# Editing a minibinder against phosphopantetheine adenylyltransferase

The starting design is a 69-residue minibinder that pairs its fourth strand with a strand of the target, phosphopantetheine adenylyltransferase from Eubacteriales, and rests its helix on a neighbouring hydrophobic patch.

Target sequence: MTTYVCPGSYDPVTSGHVDIIKRAMAHCDKLIIAVGDNSLKNSFFTLDEKIMFLKKVFKEYDKIEIESFTGLTVDFAEQKNASALVRGLRAVSDFEYEFQMAMLNKKLKPHVETIFMMANPDHSYISSGAVREFLKNNADITGLVPESIRQDMIALSNKKLMKNQE

Starting binder: SDDELELILIIKNKDGSESVFVYTYDMKTGELKFESSTVDDEKFKNVTLKELWKLAFKYGAILIVRPPR

Binder Ala61, Leu63 and Val65 form backbone hydrogen bonds with target Met118, Phe116 and Thr114, respectively. Binder Leu49, Trp53 and Phe57 cover the patch, which includes target Val92, Phe95, Phe99 and Met118. All structures and binding effects here are computed predictions, not experimental findings.

Each mutant is compared with the parent sequence, the best binder up to that point.

## 1. Lys54→Leu/Phe57→Met

Lys54→Leu/Phe57→Met, both in the helix, reduces predicted binding. Neither new residue holds target Val92, and Met57 also loses target Leu89 and Arg90, suggesting that a flexible chain covers this surface less well than a ring.

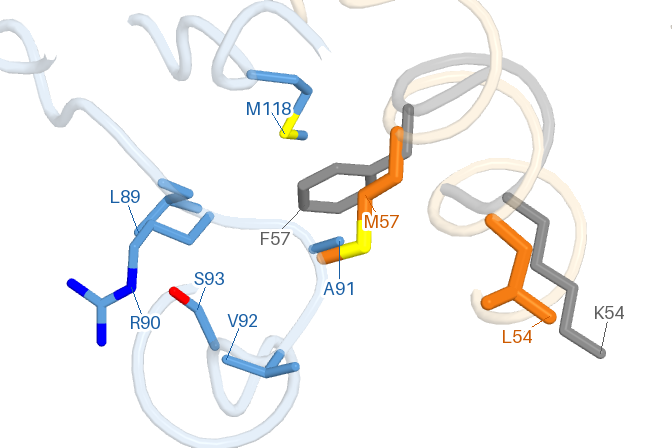
Lys54→Leu/Phe57→Met near target Val92 and Met118, with old side chains gray, new ones orange and target residues blue. Each close-up shows one of several predicted models, with close polar atoms joined by dashes; the description keeps to bonds found in a majority of the models.

## 2. Leu5→Arg/Lys50→Asn

With Leu5→Arg/Lys50→Asn, predicted affinity falls sharply. On the binder's first strand, Arg5 gives up target Phe99 and brings a probably repulsive positive charge near target Lys106. In the helix, Asn50 loses target Phe95.

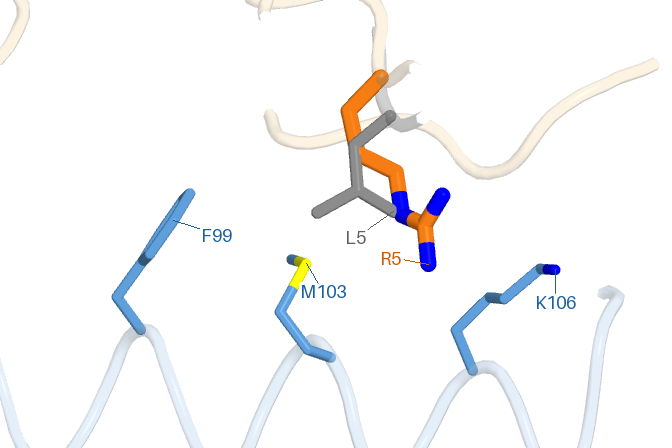
Leu5→Arg with target Phe99, Met103 and Lys106.

## 3. Leu5→Tyr/Ala61→Tyr/Leu63→Asp

Leu5→Tyr/Ala61→Tyr/Leu63→Asp greatly reduces predicted binding. The binder shifts, its positions 61 and 63 lose their strand-pairing hydrogen bonds, and Tyr5 leaves target Lys106. Asp63 lies near the similarly charged target Glu113, so both bulk and repulsion may contribute.

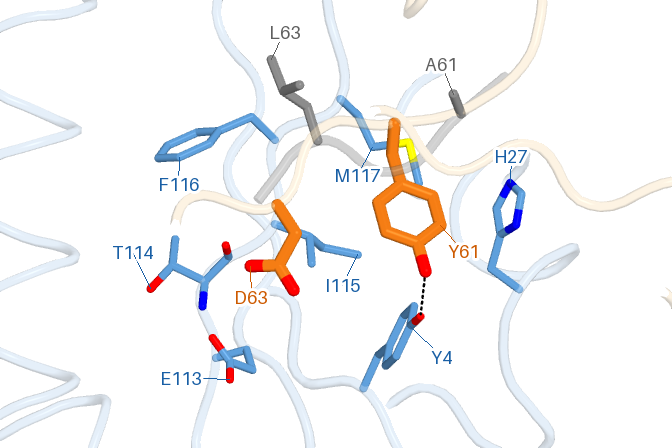
Ala61→Tyr/Leu63→Asp near target His27, Glu113 and Met117, with the old binder overlaid on the new pose.

## 4. Lys12→Glu

Lys12→Glu leaves predicted binding essentially unchanged and is not kept. Neither residue at this first-strand position steadily contacts the target, which probably explains why reversing the charge is tolerated.

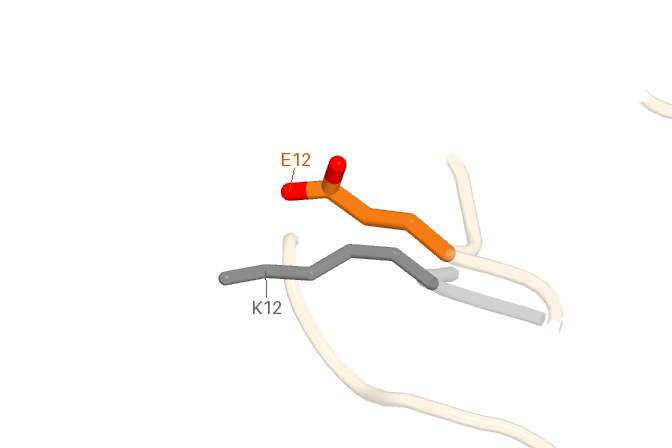
Lys12→Glu, with no target residue close enough to draw.

## 5. Leu63→Ala/Val65→Asp/Arg66→Phe

Predicted affinity falls steeply with Leu63→Ala/Val65→Asp/Arg66→Phe. The binder's fourth strand loses its hydrogen bonds to target Phe116 and Thr114 and its salt bridge to target Glu113. Asp65 trades packing against aromatic rings for likely repulsion by that glutamate.

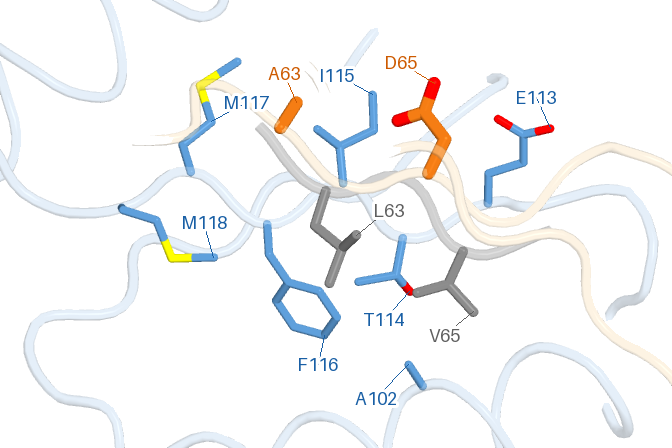
Leu63→Ala/Val65→Asp with target Glu113, Thr114 and Phe116.

## 6. Leu5→Met/Phe57→Tyr/Ile62→Trp

Leu5→Met/Phe57→Tyr/Ile62→Trp reduces predicted binding. Met5 keeps leucine's partners, and Trp62 adds target His27 and Ile115. Tyr57, however, loses target Leu89 and Met118, perhaps because its hydroxyl suits this nonpolar site poorly.

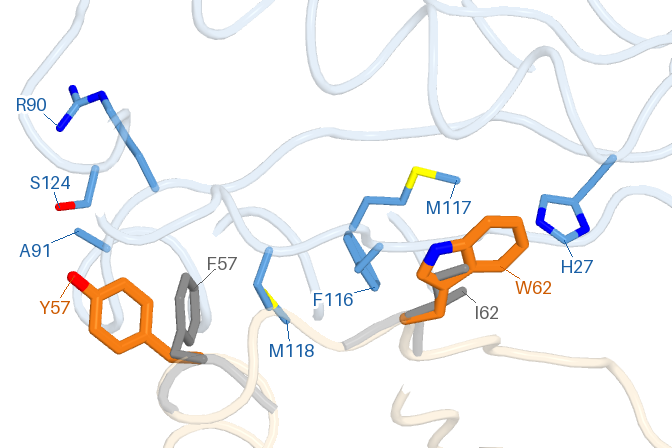
Phe57→Tyr/Ile62→Trp with target His27, Ala91, Met117 and Met118.

## 7. Glu4→Leu/Tyr25→Phe/Gly60→Asn

Glu4→Leu/Tyr25→Phe/Gly60→Asn improves predicted binding, and this mutant becomes the parent sequence. On the binder's strands, position 4 still only grazes target Lys106, and Phe25 stays against target Phe99. In the loop after the helix, Asn60 adds a hydrogen bond to the backbone of target Ala119. That bond may help, but no edit is tested alone.

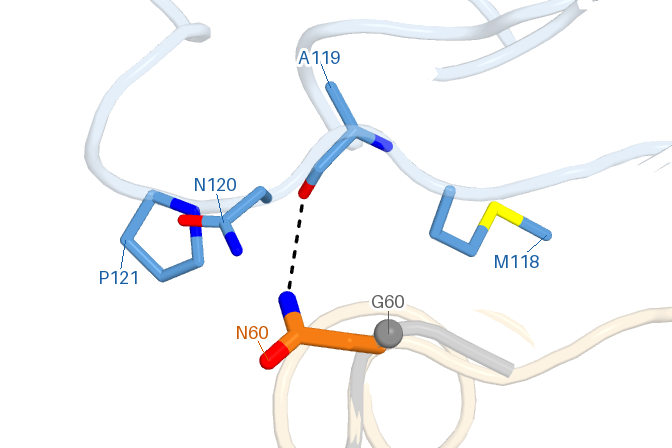
Gly60→Asn beside target Ala119, Asn120 and Pro121.

## 8. Ala61→Lys

Ala61→Lys greatly reduces predicted binding. Alanine's backbone pairs with target Met118, whereas the mutant cannot be placed reliably, so its contacts are unknown. A long, charged side chain may not fit at the entrance to the pairing strand.

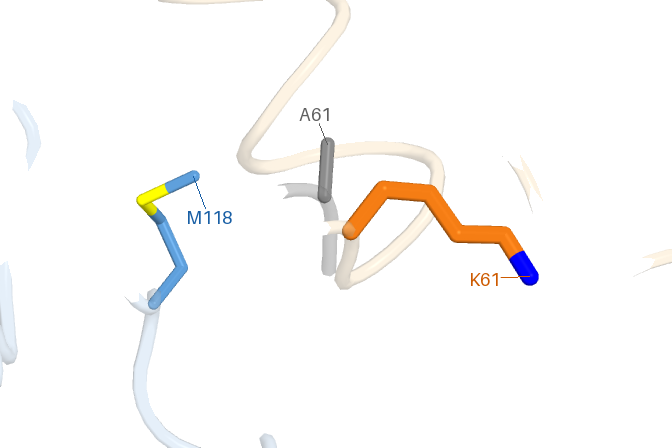
Ala61→Lys with target Met118.

## 9. Leu5→Ser/Leu7→Pro

Leu5→Ser/Leu7→Pro brings a large fall in predicted affinity. Both leucines rest against target Phe99, which Ser5 only brushes and Pro7 no longer holds. Proline, lacking a backbone NH, may also distort the binder's first strand.

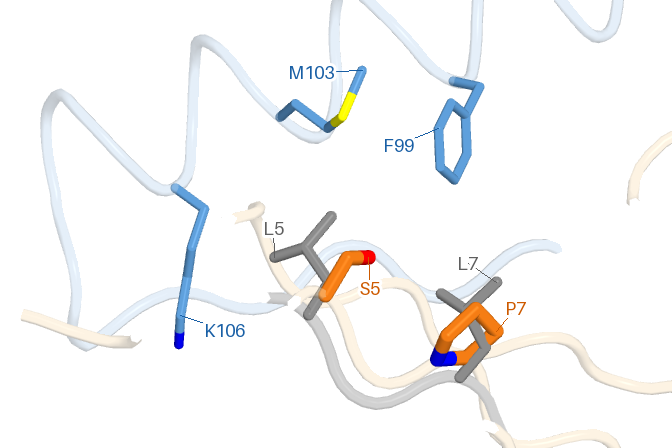
Leu5→Ser/Leu7→Pro with target Phe99, Met103 and Lys106.

## 10. Asn60→Tyr/Arg66→Tyr/Arg69→Asn

Predicted binding is reduced by Asn60→Tyr/Arg66→Tyr/Arg69→Asn. Tyr60 exchanges the hydrogen bond to target Ala119 for packing against target Pro121, while Tyr66 touches target Glu113 without a salt bridge. The lost polar contacts may matter; the binder's last residue has no steady partner either way.

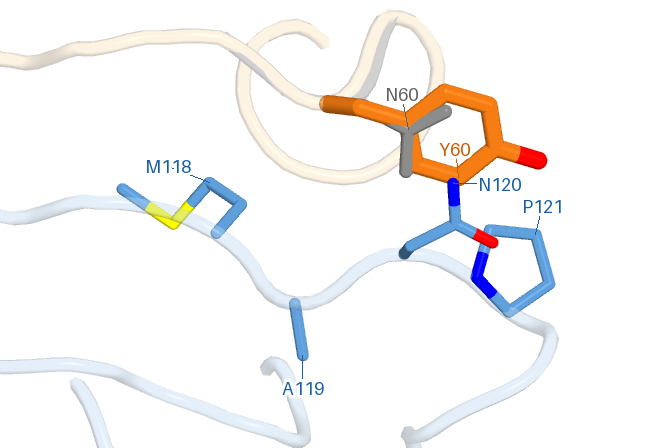
Asn60→Tyr near target Ala119 and Pro121.

## 11. Asp3→Arg/Leu4→Gln/Arg66→Ala

After Asp3→Arg/Leu4→Gln/Arg66→Ala, predicted binding is about the same, and the parent sequence stays. Binder positions 3 and 66 lose salt bridges to target Lys107 and Glu113, while binder Leu5 gains target Met103. The bridges appear dispensable, at least in this combination.

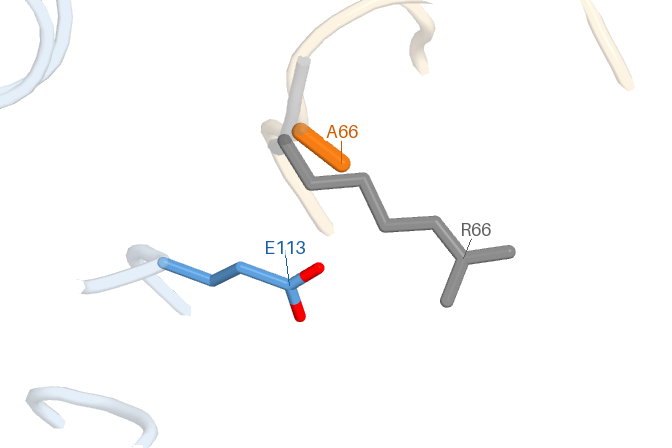
Arg66→Ala with target Glu113.

## 12. Asp3→Gly/Leu49→Ile/Ala61→Gln

Asp3→Gly/Leu49→Ile/Ala61→Gln sharply reduces predicted binding. Gly3 loses the bridge to target Lys107, a loss tolerated in mutant 11, while Ile49 and Gln61 keep their predecessors' contacts. These contacts explain little, although bulk at binder position 61 is again a suspect.

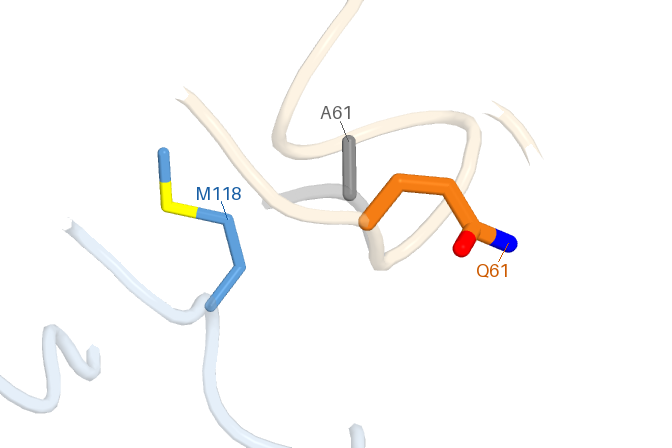
Ala61→Gln beside target Met118.

## 13. Leu49→Val/Asn60→Tyr/Val65→Asn

With Leu49→Val/Asn60→Tyr/Val65→Asn, predicted affinity falls. Val49 retains target Phe95 and Phe99, but Tyr60 again loses the bond to target Ala119. Asn65 preserves strand pairing and adds a hydrogen bond, yet its polar amide may be unwelcome against target Phe99 and Phe116.

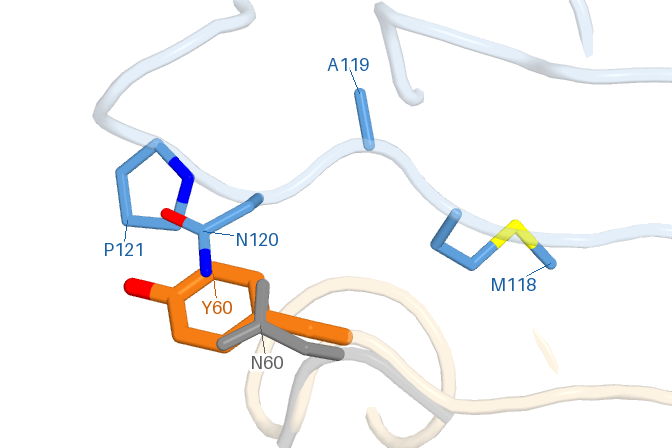
Asn60→Tyr with target Ala119, Asn120 and Pro121.

## 14. Trp53→Val/Ile64→Val

Predicted affinity rises with Trp53→Val/Ile64→Val, and both edits are carried forward. Val53 keeps target Phe95 and gains target Val92 but gives up tryptophan's other partners; Val64 still meets target Ile115. Binder Leu63 now reaches target Phe95. Less bulk may let helix and strand settle better, though the contacts alone do not explain the gain.

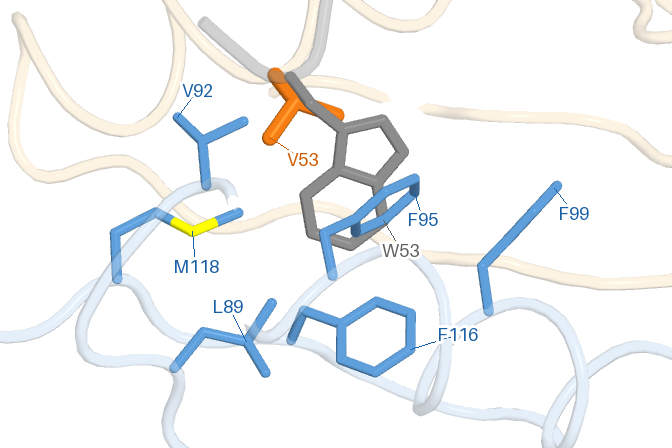
Trp53→Val among target Val92, Phe95, Phe99 and Phe116.

## 15. Leu49→Ala/Ala56→His/Val64→Glu

Leu49→Ala/Ala56→His/Val64→Glu greatly reduces predicted binding. The binder moves, with Ala49 losing target Phe95 and Phe99 and the larger His56 bonding to the backbone of target Phe116. Glu64 sits near target Glu113. Lost packing, crowding and repulsion are all plausible causes.

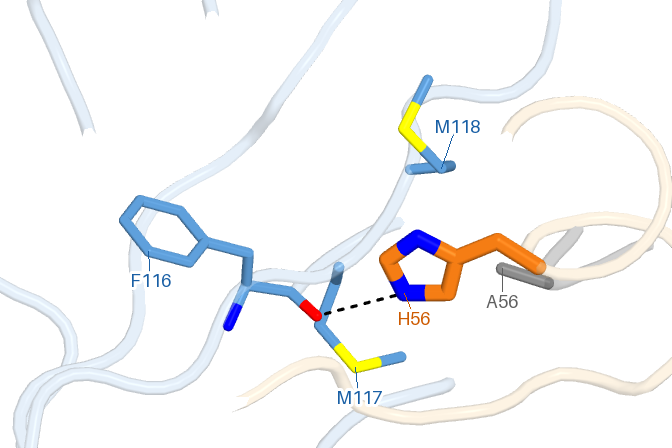
Ala56→His near target Phe116, Met117 and Met118, with the old binder overlaid on the new pose.

## 16. Pro67→Ala

Pro67→Ala improves predicted binding and joins the parent sequence. Both residues lie against target Lys106, so the contacts offer no explanation. Removing proline's ring may relax the loop after the binder's pairing strand.

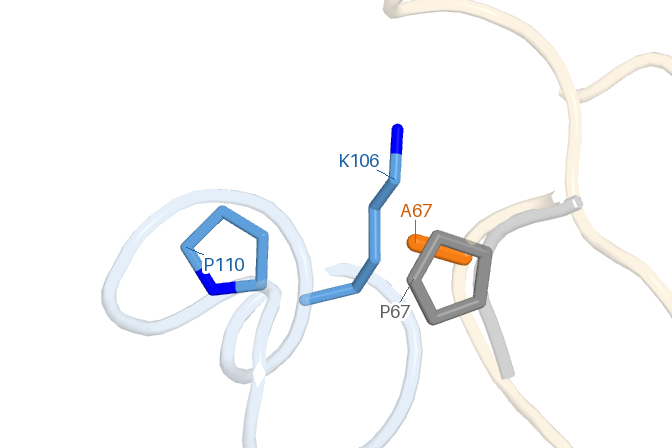
Pro67→Ala with target Lys106 and Pro110.

## 17. Leu49→Met

Predicted binding is effectively unchanged by Leu49→Met, which is not retained. Methionine reaches target Phe95 and Phe99 from the helix just as leucine does, suggesting that either hydrophobic chain serves.

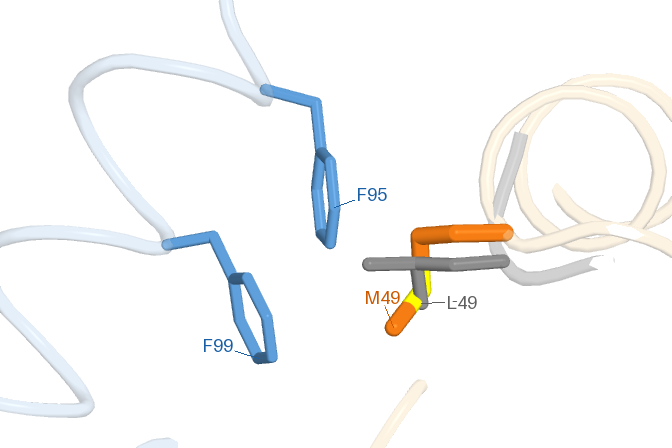
Leu49→Met with target Phe95 and Phe99.

## 18. Arg66→Lys

With Arg66→Lys, predicted affinity falls. Lysine keeps the salt bridge to target Glu113, although binder Ala67 loses target Lys106. Since alanine at position 66 is tolerated in mutant 11, a simple need for arginine is unlikely, and the cause remains unclear.

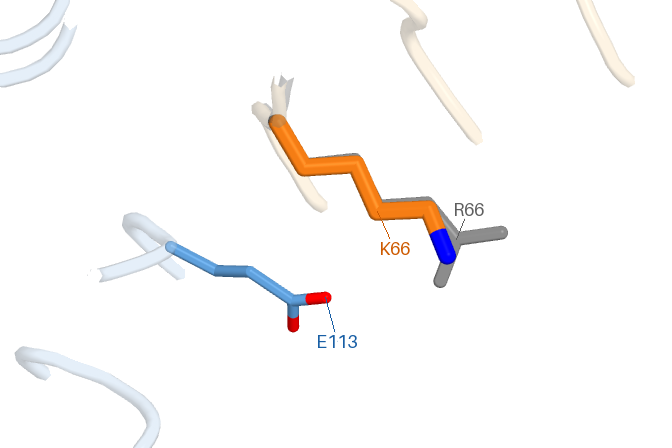
Arg66→Lys beside target Glu113.

## The final design and what the target wants

The best design is mutant 16, which carries Glu4→Leu/Tyr25→Phe/Trp53→Val/Gly60→Asn/Ile64→Val/Pro67→Ala. Its predicted binding is greatly improved over the start, and its interface is modelled confidently.

Final binder: SDDLLELILIIKNKDGSESVFVYTFDMKTGELKFESSTVDDEKFKNVTLKELVKLAFKYNAILVVRAPR

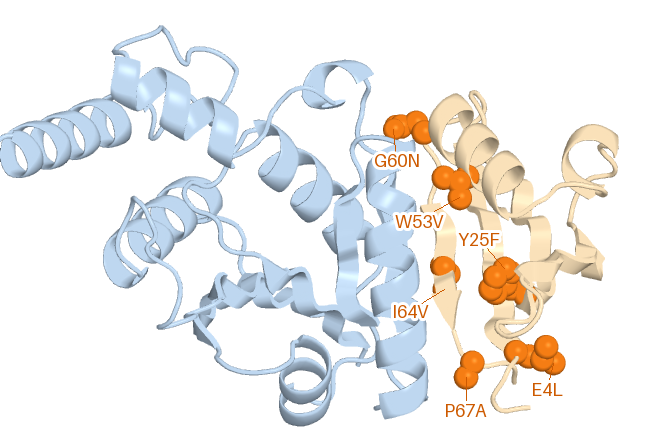
The final complex, with the target pale blue, the binder pale orange and side chains that differ from the start as orange spheres.

The predictions favor a binder whose positions 61, 63 and 65 pair with the target strand from Thr114 to Met118, with a small alanine at 61 and hydrophobic side chains at 63 and 65. They also favor nonpolar cover for target Phe95 and Phe99, supplied by binder Leu5, Leu7, Phe25 and leucine or methionine at 49. In the helix, Phe57 spans target Leu89, Val92 and Met118, while valine suffices at 53. Alanine is preferred to proline at binder position 67. Binder Asn60 may help, though its hydrogen bonds do not persist in the final model.

Disfavored designs carry larger residues at binder position 61, acidic residues at 63 to 65 near target Glu113, arginine or serine at 5, or proline at 7, although most of these edits appear only in combination. Overall, predicted binding seems to depend more on strand pairing and well-fitted hydrophobic packing than on salt bridges.